Designing a minibinder for a Pseudomonas helix-turn-helix protein

The target is a helix-turn-helix protein from Pseudomonas, or possibly one domain of it.

Target sequence: MGCFIPIGVRLREQREGLGMNQTDFASAAGVSRKTLFGYETGERSPDAAALAAWGKLGLDILYVVTGEPIASPLAAGVAAVSGRQPHIDVARLERICGMLEEVALKARKRWPAQKLATISAEVYNALIEDRDFDESRVDRILKLVVNR

The binder is a helical miniprotein of 69 residues.

Starting design: SFAEGIEAFLLAMRRFLRRYPNGSKRYRRRRARRNYRQLLRRMRRSGVYTRRNVRIARIFYELVLLLIQ

The predicted pose of the binder on its target:
């Protein structure tokens, strides 16, 4: 889980993912390179102003702070366009839950409802975020998992 | 694409598990880990190695491990 990786390591990962060196990244947040080095080594925690500035560049603030990723960009984009909360396709989620429950039962595992719900939601979010995951491909993937 | 990679990984694992149903748990789990590392390498080469995509790949890998009793 991402929360066991130090915050400074996650910050460096995000910087490198943005393709920025320490000098440019520090400048973007208005901090010295020495200060950024202290953040990335874990000597100091990044302050909120620095994280906000980097967030404007595309840094995943929630991931850096908590180890948990921000919710699906597709869901956020749909909400922004429509001006509404994201819509959940209940039928698709129900199908995913049922298939994952079947996998657990075939493996002689009883998942608590919270675990089943969490895994189902993660699969659902992945499937709505990626245009390559059309309905037929989703179906094939789930059948590959279920029909061992 | 990323979706194609997931599908290929799952298909390869299904074929392997059907071919060697009586293989040891340790051997089958080691093969799953090897195939998962290959998936991650292909993701790096094809430019889809993001934290989100790795998390999703990890979920499917753990589902495969669950099926290897």
């Amino acid at each position: 889980m991402g929360c066991f990786i130090p915050i400074g390591v996650r910050l460096r990962e995000q910087r490198e993912g943005l393709g920025m060196n320490q000098t440019d990244f520090a400048s973007a947040a208005g901090v010295s390179r020495k200060t950024l080095f202290g953040y990335e080594t874990g000597e100091r925690s990044p302050d909120a102003a620095a994280l906000a500035a980097w967030g404007k560049l595309g840094l995943d603030i929630l991931y850096v702070v908590t180890g948990e990723p921000i919710a699906s960009p597709l869901a956020a984009g749909v909400a922004a366009v429509s001006g509404r909360q994201p819509h959940i396709d209940v039928a698709r989620l129900e199908r995913i839950c049922g298939m994952l429950e079947e996998v657990a039962l075939k493996a002689r595992k009883r998942w608590p409802a919270q675990k089943l719900a969490t895994i189902s939601a993660e699969v659902y979010n992945a499937l709505i975020e990626d245009r390559d995951f059309d309905e037929s491909r989703v179906d094939r993937i789930l059948k590959l998992v279920v029909n061992r | 694409s990323f979706a194609e990679g997931i599908e290929a990984f799952l298909l390869a694992m299904r074929r392997f598990l059907r071919r060697y149903p009586n293989g040891s748990k340790r051997y089958r789990r080691r093969r799953a880990r090897r195939n998962y590392r290959q998936l991650l390498r292909r993701m790096r080469r094809s430019g889809v190695y993001t934290r989100r995509n790795v998390r999703i790949a990890r979920i499917f890998y753990e589902l495969v491990l669950l099926l290897i009793q």

The site lies toward the target's C-terminus, where hydrophobic residues such as W111, F133, I141 and V145 sit among charged ones such as E122 and R140. The binder meets it with helices 1 and 3. Every structure and outcome here is computed, and nothing was measured. Each variant is made from the best design so far, the incumbent, and compared with it.

Q: Binder Y36, in helix 2, has no lasting contact with the target. What does Y36F do?

A: It is predicted to be neutral, and the incumbent stays. F36 also lies away from the target, so the lost hydroxyl probably matters little.

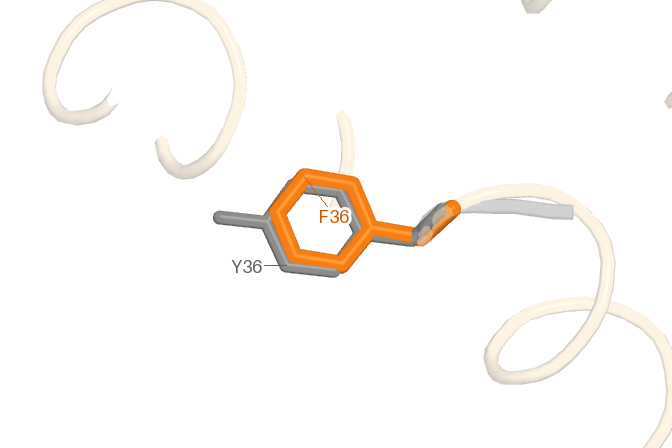
Y36F, with no target residue near enough to draw; close-ups show old side chains in gray, new ones in orange and target residues in blue. Throughout, dashed lines are the polar contacts of just the one model drawn; the description keeps to bonds found in a majority of the models.

Q: Binder V48 (in a loop) and E62 (helix 3) make no stable contact, while L66 (helix 3) rests on target A107, K109 and W111. How does V48Y/E62K/L66M fare?

A: The modelled interface improves, and all three changes are kept. The pose shifts: K62 meets target I119 and forms a salt bridge with E122, M66 lies against W111, K115 and I119, and Y48 stays clear. Opposite charges and a flexible methionine plausibly suit this patch, but no single change can take the credit.

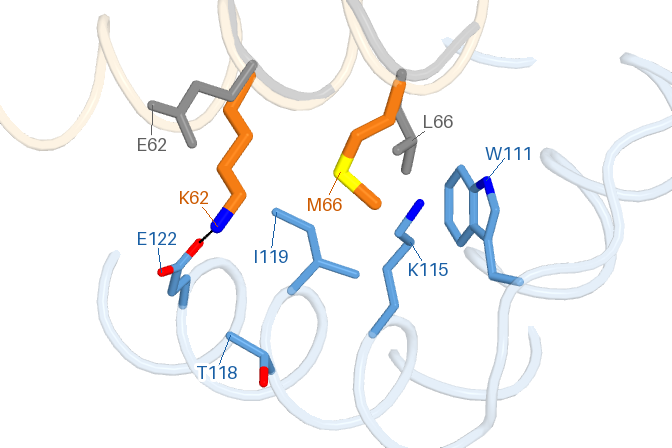
L66M and E62K near target W111, K115, I119 and E122, with the old binder laid onto the new pose.

Q: Binder R14, in helix 1, touches target L144 and V145 and hydrogen-bonds to the L144 backbone. What follows from R14G?

A: The modelled interaction gets stronger, and G14 is carried forward. Glycine only grazes those residues, but binder R18 trades its backbone hydrogen bond with target R148 for one with L144, and binder I59 gains target V123. Removing bulk may let the helices settle better.

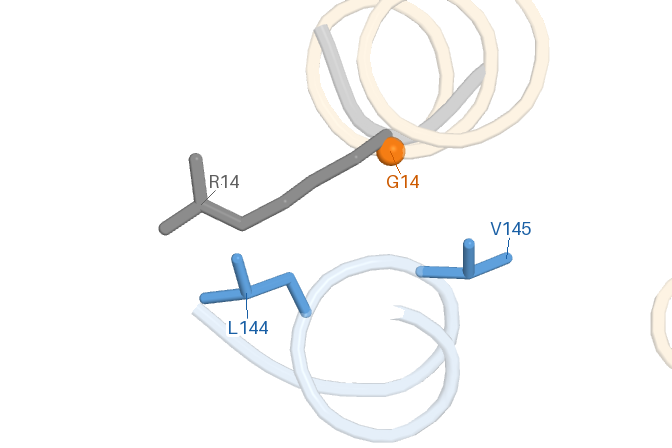
R14G beside target L144 and V145, with the old binder laid onto the new pose.

Q: Binder I59, in helix 3, lies against target E122 and V123. What about I59N?

A: The modelled interface deteriorates sharply, so I59 stays. N59 keeps E122 but loses V123, the pose shifts, and binder K62 leaves target I119. A polar amide is probably a poor cover for this largely nonpolar surface.

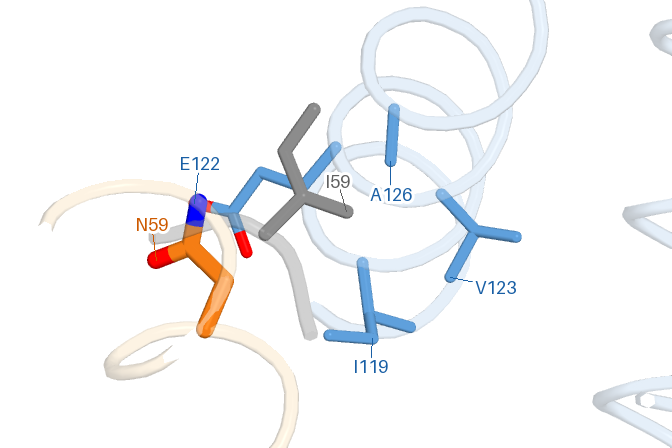
I59N among target I119, E122, V123 and A126.

Q: Binder R18, in helix 1, hydrogen-bonds to the target's L144 backbone and touches R148. Loop residue G47 has no regular partner. What does R18T/G47M bring?

A: It is far inferior by the score and is dropped. No reliable pose emerges, so contacts cannot explain the result. Threonine may lack arginine's reach, or the loop may need glycine's flexibility.

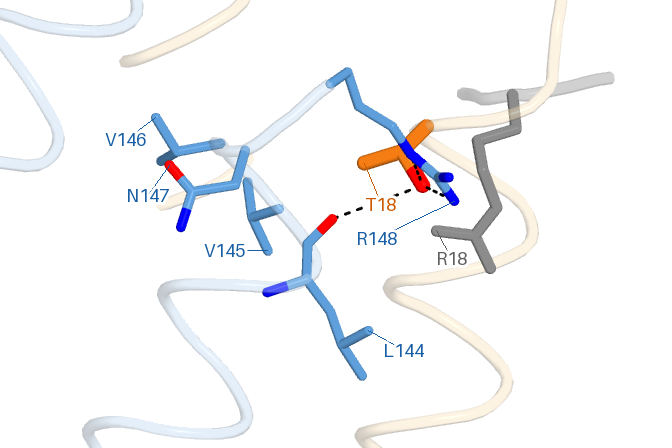
R18T near target L144 through R148.

Q: Binder A3, early in helix 1, touches target F133. What happens with A3F?

A: The change is predicted to be beneficial and joins the incumbent. In a shifted pose, F3 spans target D132, F133, R137 and I141, although binder F2 and I6 lose F133. The ring probably fills space that alanine leaves open.

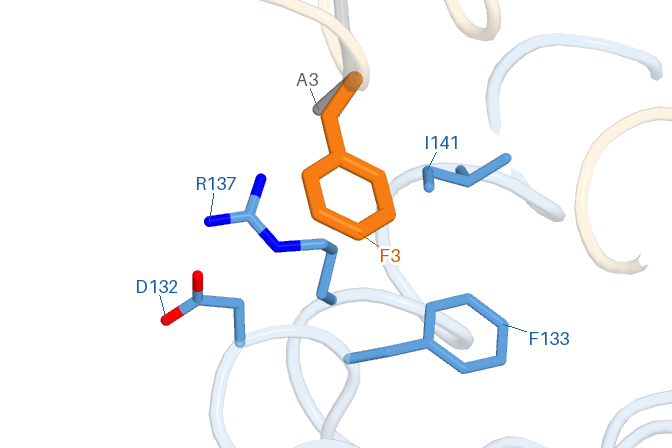
A3F with target D132, F133, R137 and I141, with the old binder laid onto the new pose.

Q: In helix 3, binder R52 forms a salt bridge with target D130, and L63 contacts target W111 and I119. How does R52L/L63I compare?

A: It is superior by the score, and both changes stay. L52 lies against target E129 and D130, while I63 contacts L100, I119 and L142. Isoleucine's branching may fit that hydrophobic cluster better, though the two effects cannot be separated.

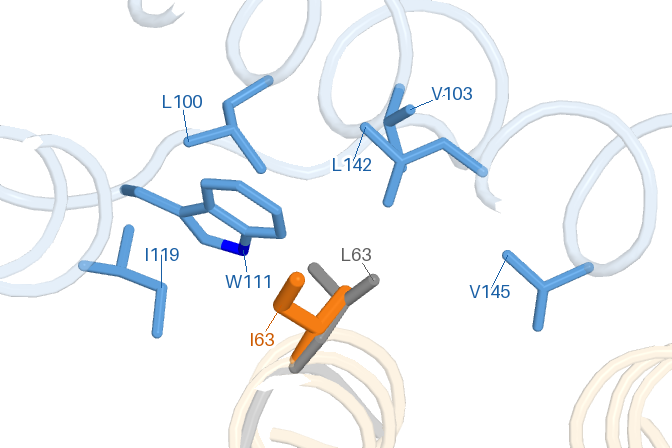
L63I among target L100, V103, W111, I119, L142 and V145.

Q: Binder L67, late in helix 3, touches target V103, W111 and V145, and its backbone hydrogen-bonds to K109. Does L67I matter?

A: The modelled interaction is about the same, and L67 stays. I67 contacts target V103, A107 and V145, apparently trading one hydrophobic fit for another.

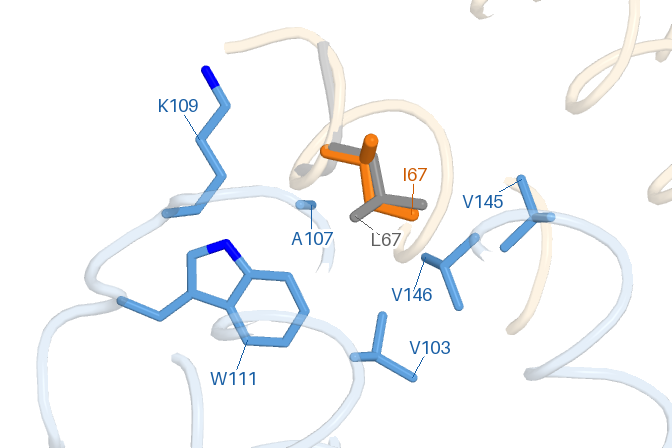
L67I near target V103, A107, W111 and V145, with the old binder laid onto the new pose.

Q: Binder L10, in helix 1, rests on target I141. What does L10A do?

A: The modelled interface improves, and A10 is adopted. Alanine merely brushes target I141, L144 and V145, and binder L67 loses V145, so the contacts offer no clear explanation. Leucine may have crowded this spot.

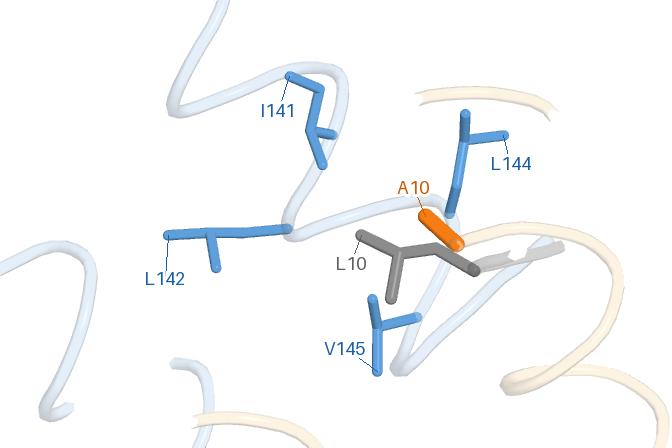
L10A facing target I141, L142, L144 and V145.

Q: Binder F3 covers target D132, F133 and R137. What is the effect of F3T?

A: The modelled interaction gets much weaker, and F3 is retained. The binder shifts, T3 meets target R95, and binder E7 loses its salt bridge to target R140. The large ring probably helps hold helix 1 in place.

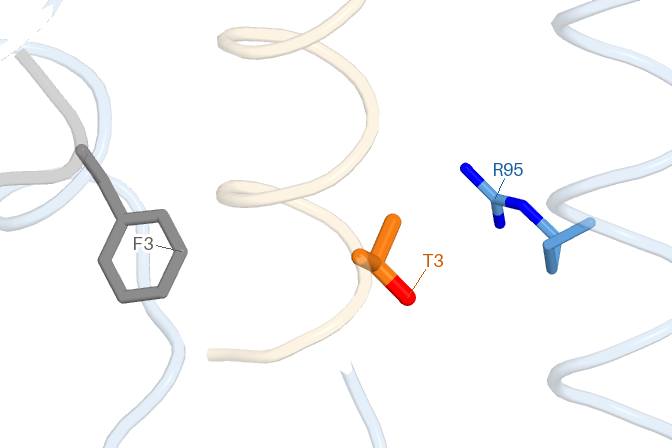
F3T and target R95, with the old binder laid onto the new pose.

Q: Binder K62 touches target I119 and pairs with E122. How does K62Q fare?

A: It is predicted to be neutral, leaving K62 in place. Q62 hardly reaches I119 and makes no salt bridge, while binder Q69 gains a hydrogen bond to target K115. The charge pair seems dispensable here.

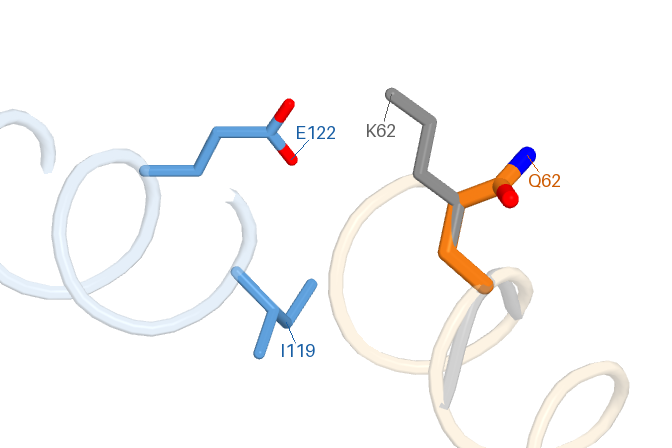
K62Q beside target I119 and E122.

Q: Binder F3 sits on target D132, F133 and R137, and A10 skims target I141, L144 and V145. What comes of F3L/A10F?

A: The pair is predicted to be deleterious and is discarded. L3 loses D132, while F10 presses on target I141, L142 and V145. Less coverage at position 3 or crowding at 10 could be responsible.

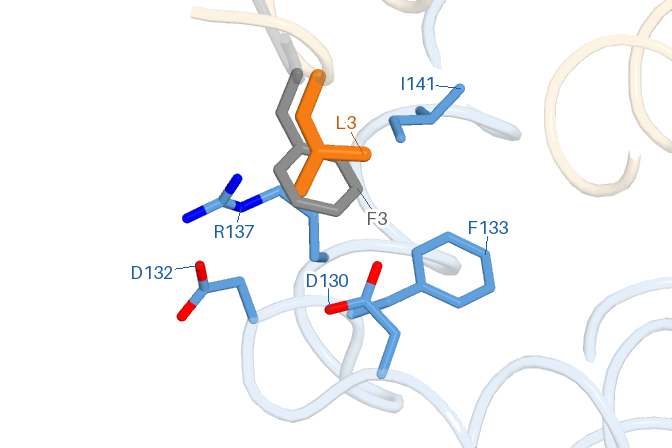
F3L near target D130, D132, F133, R137 and I141.

Q: Binder E7, in helix 1, forms a salt bridge with target R140 and touches L144. What about E7N?

A: The modelled interface deteriorates greatly, so E7 remains. The binder takes a different pose, with N7 hydrogen-bonded to target R95. Glutamate's charge and length probably help position helix 1.

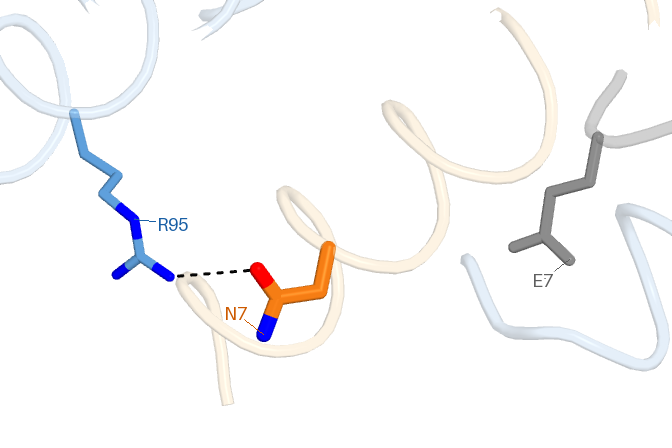
E7N and target R95, with the old binder laid onto the new pose.

Q: Binder L67 now contacts target V103 and W111, with its backbone bonded to K109. What does L67V change?

A: The variant is about level by the score, and the incumbent stands. V67 touches target A107, and binder V64 gains target V145, perhaps compensating for the smaller side chain.

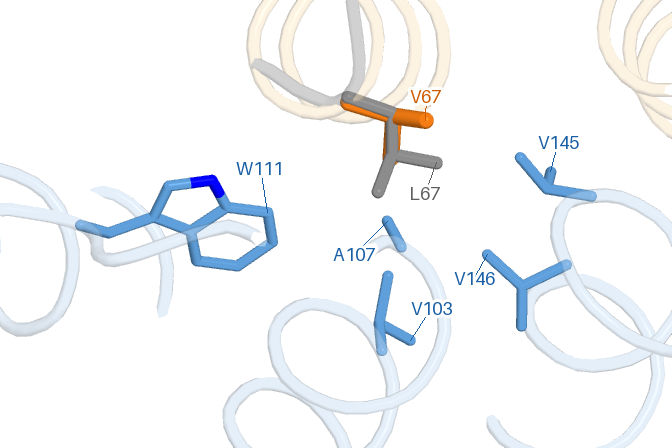
L67V near target V103, A107, W111 and V145, with the old binder laid onto the new pose.

Q: Binder A10 lightly touches target I141, L144 and V145, L67 contacts target V103 and W111, and the backbones of L67 and terminal Q69 bond to target K109. How does A10L/L67W/Q69Y do?

A: The modelled interaction gets far weaker, and none of the changes is kept. L10 and W67 both meet target V145 and the K109 bonds persist, but binder I6 loses target I141 and I63 loses L142. The combined bulk may push the binder outward.

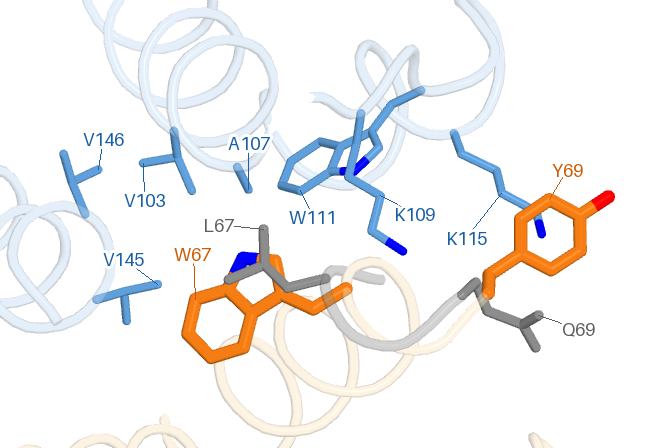
L67W and Q69Y near target V103, K109, W111, K115 and V145.

Q: Binder A10 sits lightly over target I141, L144 and V145, and the Q69 backbone bonds to target K109. What results from A10Q/Q69I?

A: It is inferior by the score and is set aside. Q10 contacts target I141 and V145, while I69 loses the hydrogen bond. Either change could be at fault, though crowding at position 10 would fit the earlier variants.

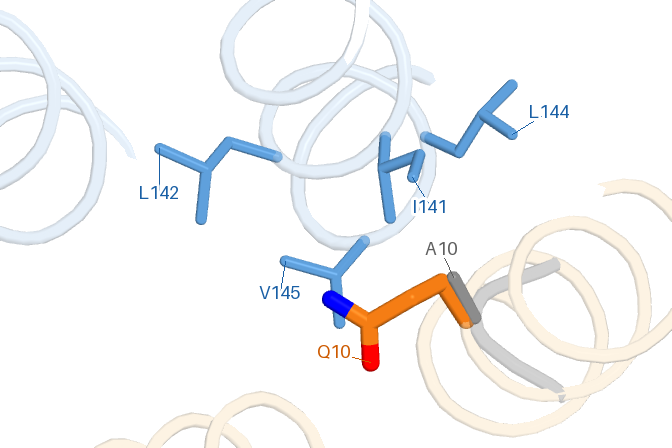
A10Q facing target I141, L142, L144 and V145, with the old binder laid onto the new pose.

The best design carries A3F/L10A/R14G/V48Y/R52L/E62K/L63I/L66M. It is far superior to the start by the score, and its interface is predicted with confidence.

Final design: SFFEGIEAFALAMGRFLRRYPNGSKRYRRRRARRNYRQLLRRMRRSGYYTRLNVRIARIFYKIVLMLIQ

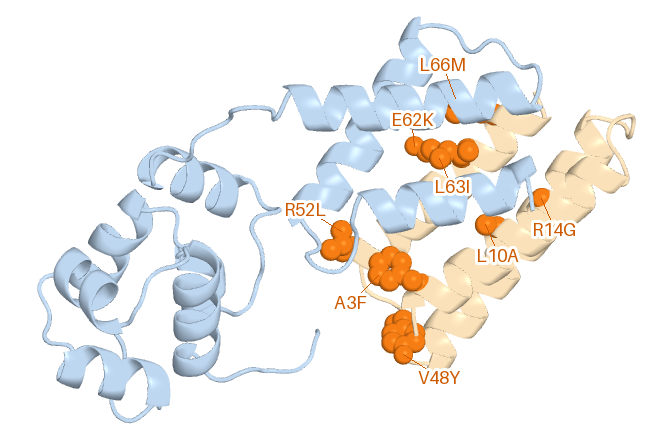
The final complex, with the target pale blue, the binder pale orange and side chains that differ from the start as orange spheres.

Along binder helix 1, the predictions favor a large ring at position 3 against target F133, glutamate at 7 opposite target R140, and small residues at 10 and 14, facing target L144 and V145. R18, which reaches the target's C-terminal backbone, seems worth keeping, though it was never changed alone.

Along helix 3, they favor hydrophobic side chains: I59 on target V123, with I56, F60, I63 and M66 covering target F133, L142, I119 and W111, although only position 59 among these was tested alone. Binder position 62 accepts lysine or glutamine, and 67 accepts leucine, isoleucine or valine. The predictions argue against threonine at 3, asparagine at 7 or 59, and added bulk at 10, even when that bulk makes more contact.